Scientist: A loop tyrosine sits among the many acidic residues of this site on a cupin from Francisella adeliensis, and the binder is a nanobody.

The target is: MASNTIQNKSQEKIFDINPENSDEEVFKELYASKNVTIEKILSYGQTTPSNEPYIQDHDEWVLIVEGSAKLKLDDKEYSLTKGESLFVPKNVKHWVTYTENPTIWLAVHIKD

The starting design is: EVQLVESGGGLVQAGGSLRLSCVASGIDISKYRQAWYRQPPGNERDWVATIRGKSITSADSVKGRFTVSRDNAKNTLYLQMNSLEPEDTATYYCWDRRHKIWGQGTLVTVSS

Predicted structure:
Amino acid sequence: MASNTIQNKSQEKIFDINPENSDEEVFKELYASKNVTIEKILSYGQTTPSNEPYIQDHDEWVLIVEGSAKLKLDDKEYSLTKGESLFVPKNVKHWVTYTENPTIWLAVHIKD
Amino acid sequence: EVQLVESGGGLVQAGGSLRLSCVASGIDISKYRQAWYRQPPGNERDWVATIRGKSITSADSVKGRFTVSRDNAKNTLYLQMNSLEPEDTATYYCWDRRHKIWGQGTLVTVSS
Repeated sequence: MASNTIQNKSQEKIFDINPENSDEEVFKELYASKNVTIEKILSYGQTTPSNEPYIQDHDEWVLIVEGSAKLKLDDKEYSLTKGESLFVPKNVKHWVTYTENPTIWLAVHIKD
Repeated sequence: EVQLVESGGGLVQAGGSLRLSCVASGIDISKYRQAWYRQPPGNERDWVATIRGKSITSADSVKGRFTVSRDNAKNTLYLQMNSLEPEDTATYYCWDRRHKIWGQGTLVTVSS
């Protein structure tokens, strides 16, 4: 590969976790285009404060790769374990109310 | 070694706009949740807005008027403040939860 060509870098290993004593979630963008962003999320028991619900103007699809989590969308709660996914529609308030330490998520953000 | 430096504050008339910047060094802000807080004169620090991966949320008092964003290439967090009101007068801080570090703050004064 010549100096003026693309050099491949190490790809993110989806099942890798950060050090066991992480006090904060870690995010890694895996892919981005004008309409789609794919990111890996590592949670170590963090939750969304009840007074800080997320709401976004784009659709999101999430998959639990390892571990487990609970999400509240408006007034409904969903429990997800490894291999389960959930569609989070735009403009819907949502909270992560529980994450197992550790939980690995794959999130796909979809913009029109 | 981690440092957060806010800028962009100043005096503005009610109804005006300001864009605050928070330049980070010693950390990669794209990997972690980032937030803006503000401290009105004589009051406690209040949460303003959070960016978590590709998701954003803001306090009800600023919803629709303030927007958090970031430029990962510049390692910089932004707060776009529109339709400013005198009640928005405060020192604005960015917060790095991973390292528990505040910036020095930037003063915003909104005159009627």

How do we compare mutants?

Colleague: Each is set against the template, the best design so far. All structures and binding changes here are computed, with nothing measured in the lab. Numbering runs sequentially along each chain, with no antibody scheme, so that tyrosine is target Y54.

Scientist: Binder Y32, in CDR1, rests against target E24 and V26. Does Y32->W favour or disfavour binding?

Colleague: It is predicted to disfavour binding, so Y32 stays. The mutant has no reliably modelled position on the target. The larger ring may fit poorly, but there are no contacts to check that against.

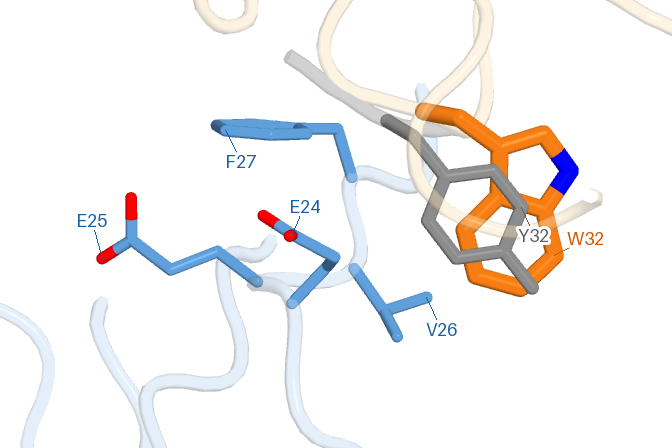
Y32->W, with the old side chain gray, the new one orange, and target E24, E25, V26 and F27 blue. These views use one predicted model apiece and draw its polar contacts as dashes; a bond that most other predictions lack is treated as absent in the text.

Scientist: In CDR2, I56 only grazes target I55. What does I56->H do to the interaction?

Colleague: Nothing notable; the predicted interaction holds, and the template stays. Histidine skims target Y54 through D57. Elsewhere, binder D60 gains a salt bridge to target K93, while binder R33 loses its packing against target E24.

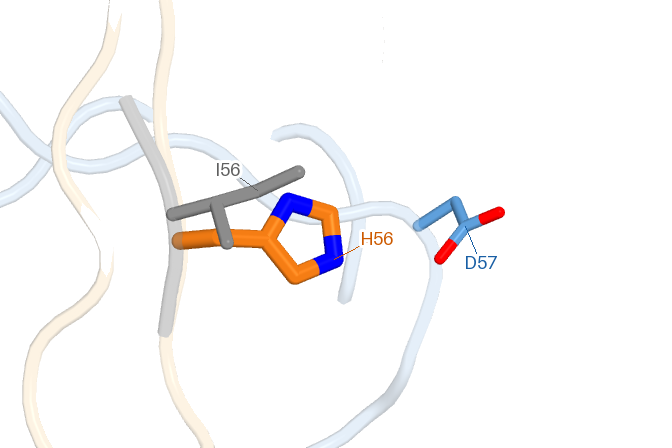
I56->H beside target D57.

Scientist: Binder S55 hydrogen-bonds to target Q56, and R97 in CDR3 lies against target E24, forming a salt bridge. Is S55->G + R97->K a stronger binder?

Colleague: No, it is predicted to be weaker, and neither swap is kept. No dependable pose emerges, and the effects of the two swaps can't be separated.

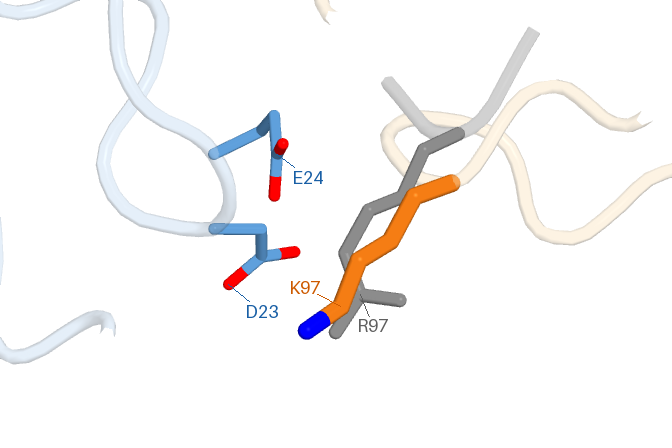
R97->K near target D23 and E24.

Scientist: Does R97->G, which removes the side chain paired with target E24, hurt binding?

Colleague: No, the prediction is that it helps, and this becomes the template. Glycine hardly reaches E24, but binder S55 now meets target Y54, and binder R98 meets target N21. Losing the long side chain may let the binder settle in a way that outweighs the salt bridge.

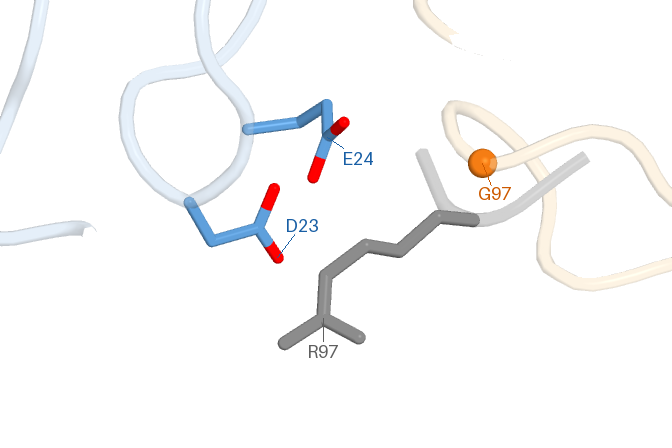
R97->G near target D23 and E24.

Scientist: Binder K54 forms a salt bridge with target E29 and lies against T37, E39 and H109. Binder S55 contacts target Y54 and Q56. What would you expect from K54->G + S55->D?

Colleague: I'd expect stronger binding, and both swaps enter the template. The G54 backbone hydrogen-bonds to target E39. D55 keeps serine's contacts and adds a hydrogen bond to target H94, though it sits near the like charge of target E60. Binder I56 also gains a backbone-to-backbone bond with target I55. These new bonds plausibly explain the gain, but neither swap can take the credit alone.

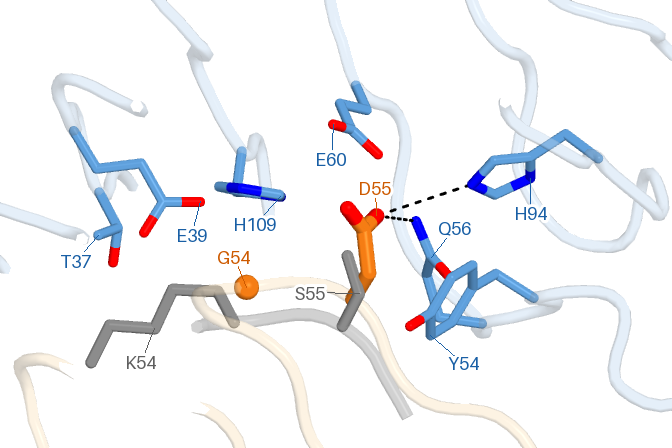
K54->G + S55->D among target T37, E39, Y54, Q56, E60, H94 and H109.

Scientist: T57 in CDR2 hydrogen-bonds to the backbone of target P53 and leans on target Y54. Does T57->G favour or disfavour binding?

Colleague: It greatly favours predicted binding and joins the template. Glycine only brushes target P53, Y54 and I55, but the binder's framework gains: Y37 hydrogen-bonds to target E52, and W47 spreads onto target N51 and P53. Binder R33 stops packing against target E24. Removing the side chain probably lets this target loop lie closer to the framework.

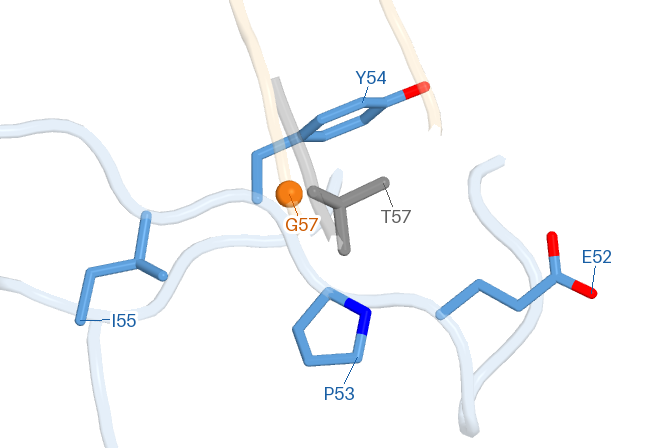
T57->G beside target E52, P53, Y54 and I55.

Scientist: Binder T50 sits against target Y54, and binder G97 scarcely meets target E24. What does T50->P + G97->N do to the interaction?

Colleague: It loosens the modelled interaction sharply, so both are dropped. P50 still touches Y54, and N97 hydrogen-bonds to E24, which binder R98 now also contacts. Binder R33 abandons its E24 salt bridge for target E52 and Y54. Proline might strain the backbone, or asparagine might displace R33; either could be responsible.

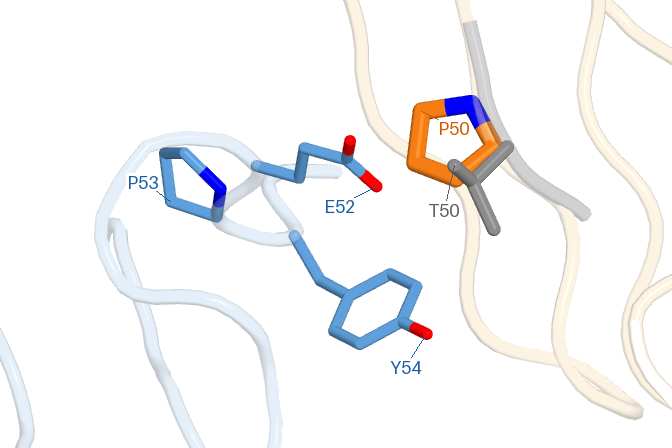
T50->P beside target E52, P53 and Y54.

Scientist: Binder I56 pairs its backbone with target I55, and binder G57 lightly touches target P53 through I55. Is I56->L + G57->D a stronger binder?

Colleague: No, it is computed to be far weaker, and the template stands. There is no trustworthy pose to explain it, though aspartate may crowd the space that glycine opens.

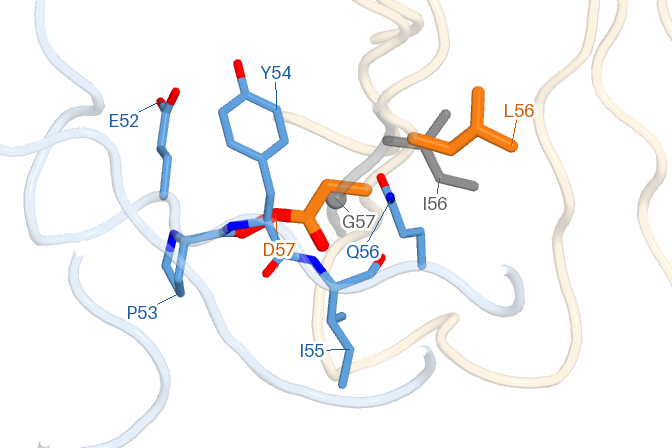
I56->L + G57->D alongside target E52 through Q56.

Scientist: Does G57->Y alone, at that same light contact with the target loop, hurt binding?

Colleague: Yes, it badly hurts predicted binding, so G57 stays. The ring lies against target Y54 and I55, and binder R52 gains a hydrogen bond to Y54. But binder T50 and D55 lose their packing on Y54, and binder W47 loses target N51. The added bulk seems to make its own contacts at its neighbours' expense.

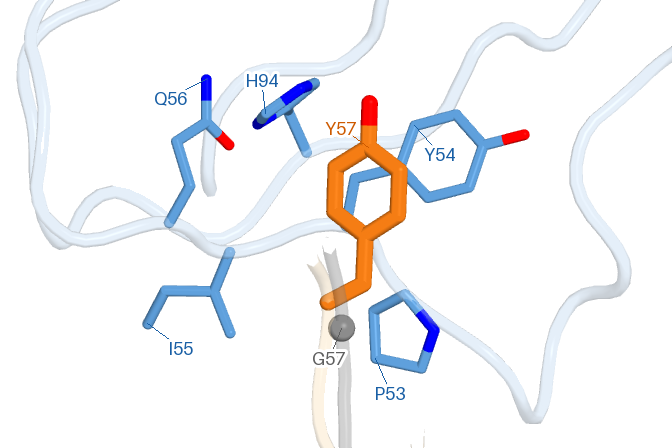
G57->Y with target P53, Y54, I55, Q56 and H94.

Scientist: Binder S58 has only a glancing contact with target P53. What would you expect S58->T to do to binding strength?

Colleague: Probably nothing, going by the prediction, and it isn't adopted. Threonine is just as peripheral, which may explain why its extra methyl is tolerated. Binder K63 picks up a contact with target I55, to no evident benefit.

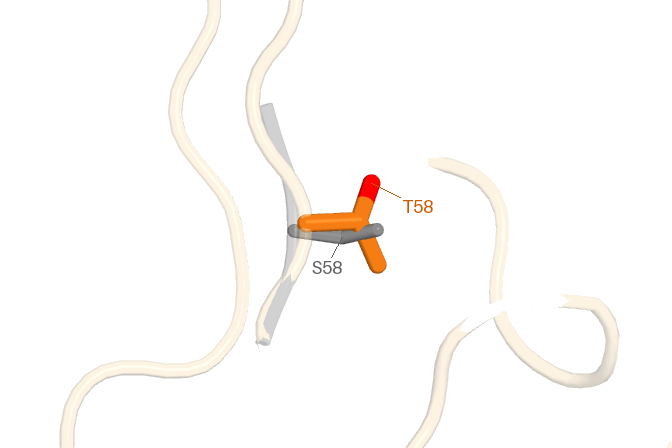
S58->T, with no target residue near enough to be drawn.

Scientist: R52 in CDR2 forms a salt bridge with target E25 and lies against target F27 and Y54. Does R52->W favour or disfavour binding?

Colleague: It strongly disfavours modelled binding, and arginine stays. Tryptophan touches all three plus target V96, but offers E25 a hydrogen bond in place of the salt bridge. The extra packing apparently can't make up for the lost charge or the bulkier shape.

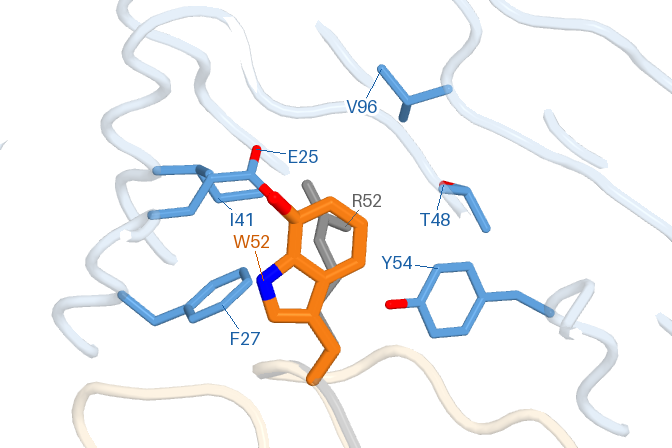
R52->W among target E25, F27, I41, Y54 and V96.

Scientist: R98 in CDR3 rests on target N21 and hydrogen-bonds to it. Does R98->L hurt binding?

Colleague: No, predicted binding is essentially unchanged, and the template keeps R98. Leucine still rests on N21, so the hydrogen bond looks dispensable.

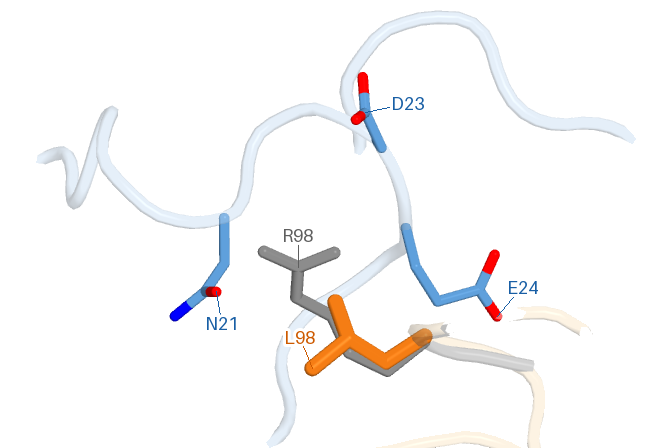
R98->L near target N21, D23 and E24.

Scientist: Binder D55 touches target Y54, bonds to target Q56 and H94, and sits near the negative E60. What does D55->N do to the interaction?

Colleague: The computed interaction holds, and D55 remains. Asparagine keeps Y54 and H94, and hydrogen-bonds to E60 instead of Q56. Relief from repulsion may offset the lost bond; in any case, the negative charge seems unnecessary.

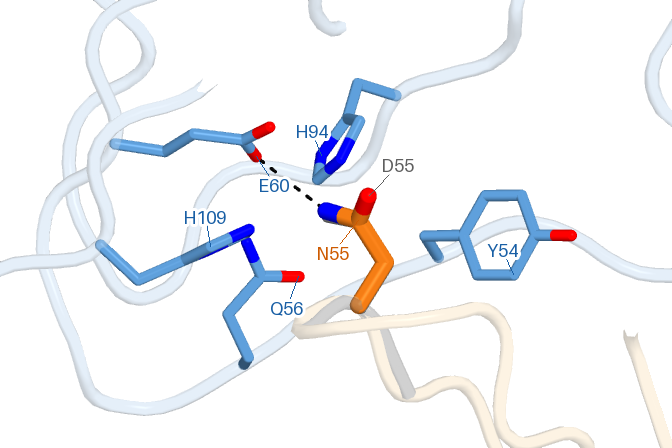
D55->N among target Y54, Q56, E60, H94 and H109.

Scientist: Binder G54 hydrogen-bonds to target E39 through its backbone. Is G54->N a stronger binder?

Colleague: No, it is predicted to bind about as well, so glycine stays. Asparagine also bonds to E39, and nestles against target T37, E39 and H109. There appears to be room for a modest polar side chain, but little reward for it.

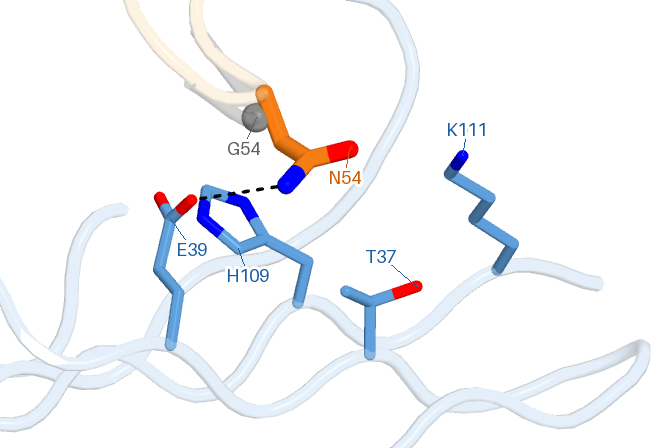
G54->N beside target T37, E39, H109 and K111.

Scientist: Binder G53 just grazes target F27 and E39, as binder G57 does target P53 through I55. What would you expect from G53->K + G57->L?

Colleague: I'd expect much weaker binding, and neither is carried forward. The nanobody adopts a different pose, with K53 brushing target E52 and L57 brushing target E24. The previous arrangement probably can't house the added bulk, though the pair doesn't tell us which swap matters more.

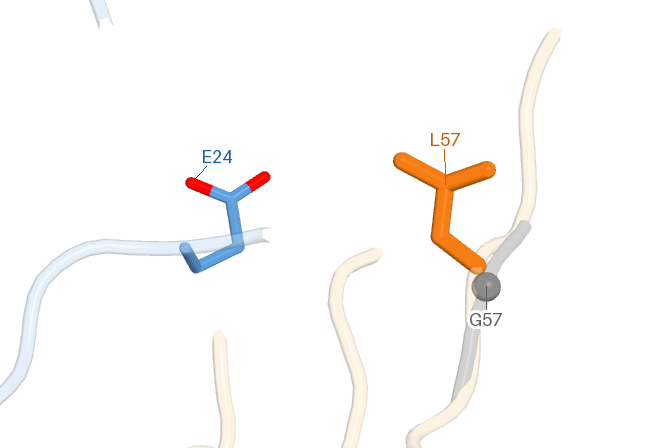
G57->L near target E24, with the old binder laid onto the new pose.

Scientist: Back to binder R52, with its salt bridge to target E25 and its packing against F27 and Y54. Does R52->M favour or disfavour binding?

Colleague: It disfavours binding in the prediction, so the template is unchanged. Methionine keeps contact with both rings but loses E25. That suggests arginine's charged tip contributes something a flexible, nonpolar chain can't supply.

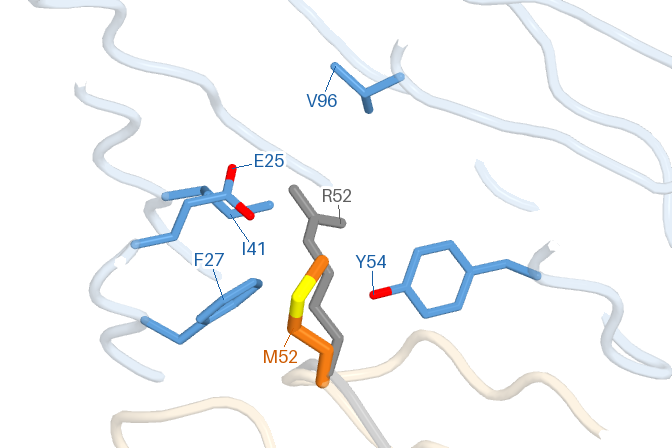
R52->M among target E25, F27, I41, Y54 and V96.

Scientist: Binder T50 and R52 both lean on target Y54, with R52 also reaching target E25 and F27. What does T50->L + R52->Y do to the interaction?

Colleague: It loosens the predicted interaction a great deal, and both are discarded. The mutant can't be placed with confidence. Losing arginine's charge would fit the other swaps at 52, but leucine may contribute too.

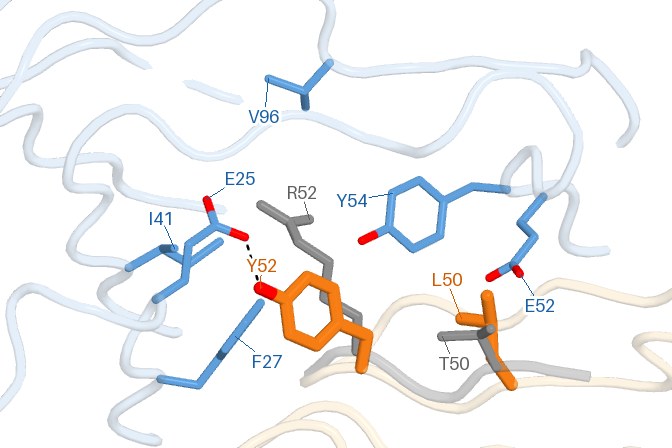
T50->L + R52->Y with target E25, F27, I41, E52, Y54 and V96.

Scientist: Binder R98 has its packing and hydrogen bond with target N21. Is R98->K a stronger binder?

Colleague: No, its computed binding is about the same, and R98 stays. Lysine keeps a hydrogen bond to N21 and adds a salt bridge to target D23. Like leucine, it suggests that this position is tolerant.

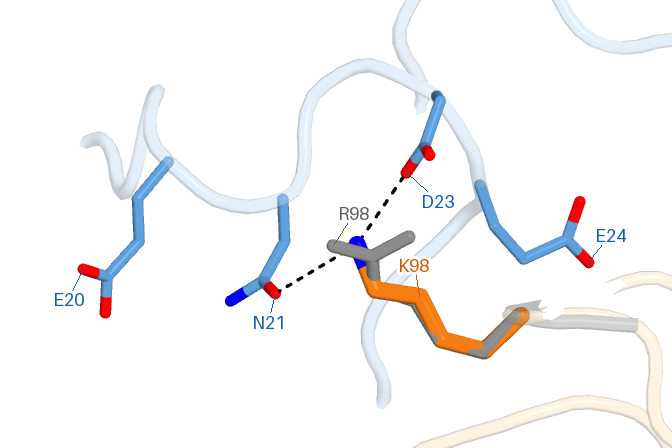
R98->K near target E20, N21, D23 and E24.

Scientist: Which design comes out best overall?

Colleague: The one carrying K54->G + S55->D + T57->G + R97->G. It is predicted to bind far better than the starting design, with a confidently modelled interface.

Its sequence is: EVQLVESGGGLVQAGGSLRLSCVASGIDISKYRQAWYRQPPGNERDWVATIRGGDIGSADSVKGRFTVSRDNAKNTLYLQMNSLEPEDTATYYCWDGRHKIWGQGTLVTVSS

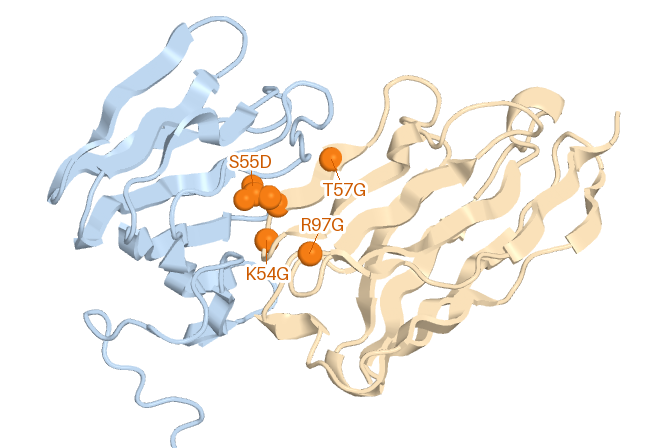
The whole final complex, with the target pale blue, the binder pale orange, and side chains that differ from the start as orange spheres.

Scientist: So what does this target want from a binder?

Colleague: The predictions favour a CDR2 that fits closely around target Y54. At binder 52 they favour arginine, which lies against target F27 and Y54 while pairing with E25. At binder 54, glycine or asparagine can bond to target E39, and at 55, aspartate or asparagine can bond to target H94. At binder 57 they strongly favour glycine, apparently so that framework Y37 and W47 can meet the target loop from N51 to P53.

Around that core, binder T50 touches target Y54, and the backbones of binder K31 and I56 bond to target F27 and I55. Binder R33 and K100 pair with target E24, and binder D60 with target K93, though no mutant isolates the worth of these contacts. In CDR3, glycine is favoured over arginine at 97, while 98 accepts arginine, lysine or leucine.

The predictions argue against bulk at binder 57, tryptophan at 32 and replacing R52. Proline or leucine at 50 and lysine at 53 are suspect, but appear only in paired swaps. On this surface, a side chain with attractive contacts of its own can still cost predicted binding, probably by keeping its neighbours from making theirs.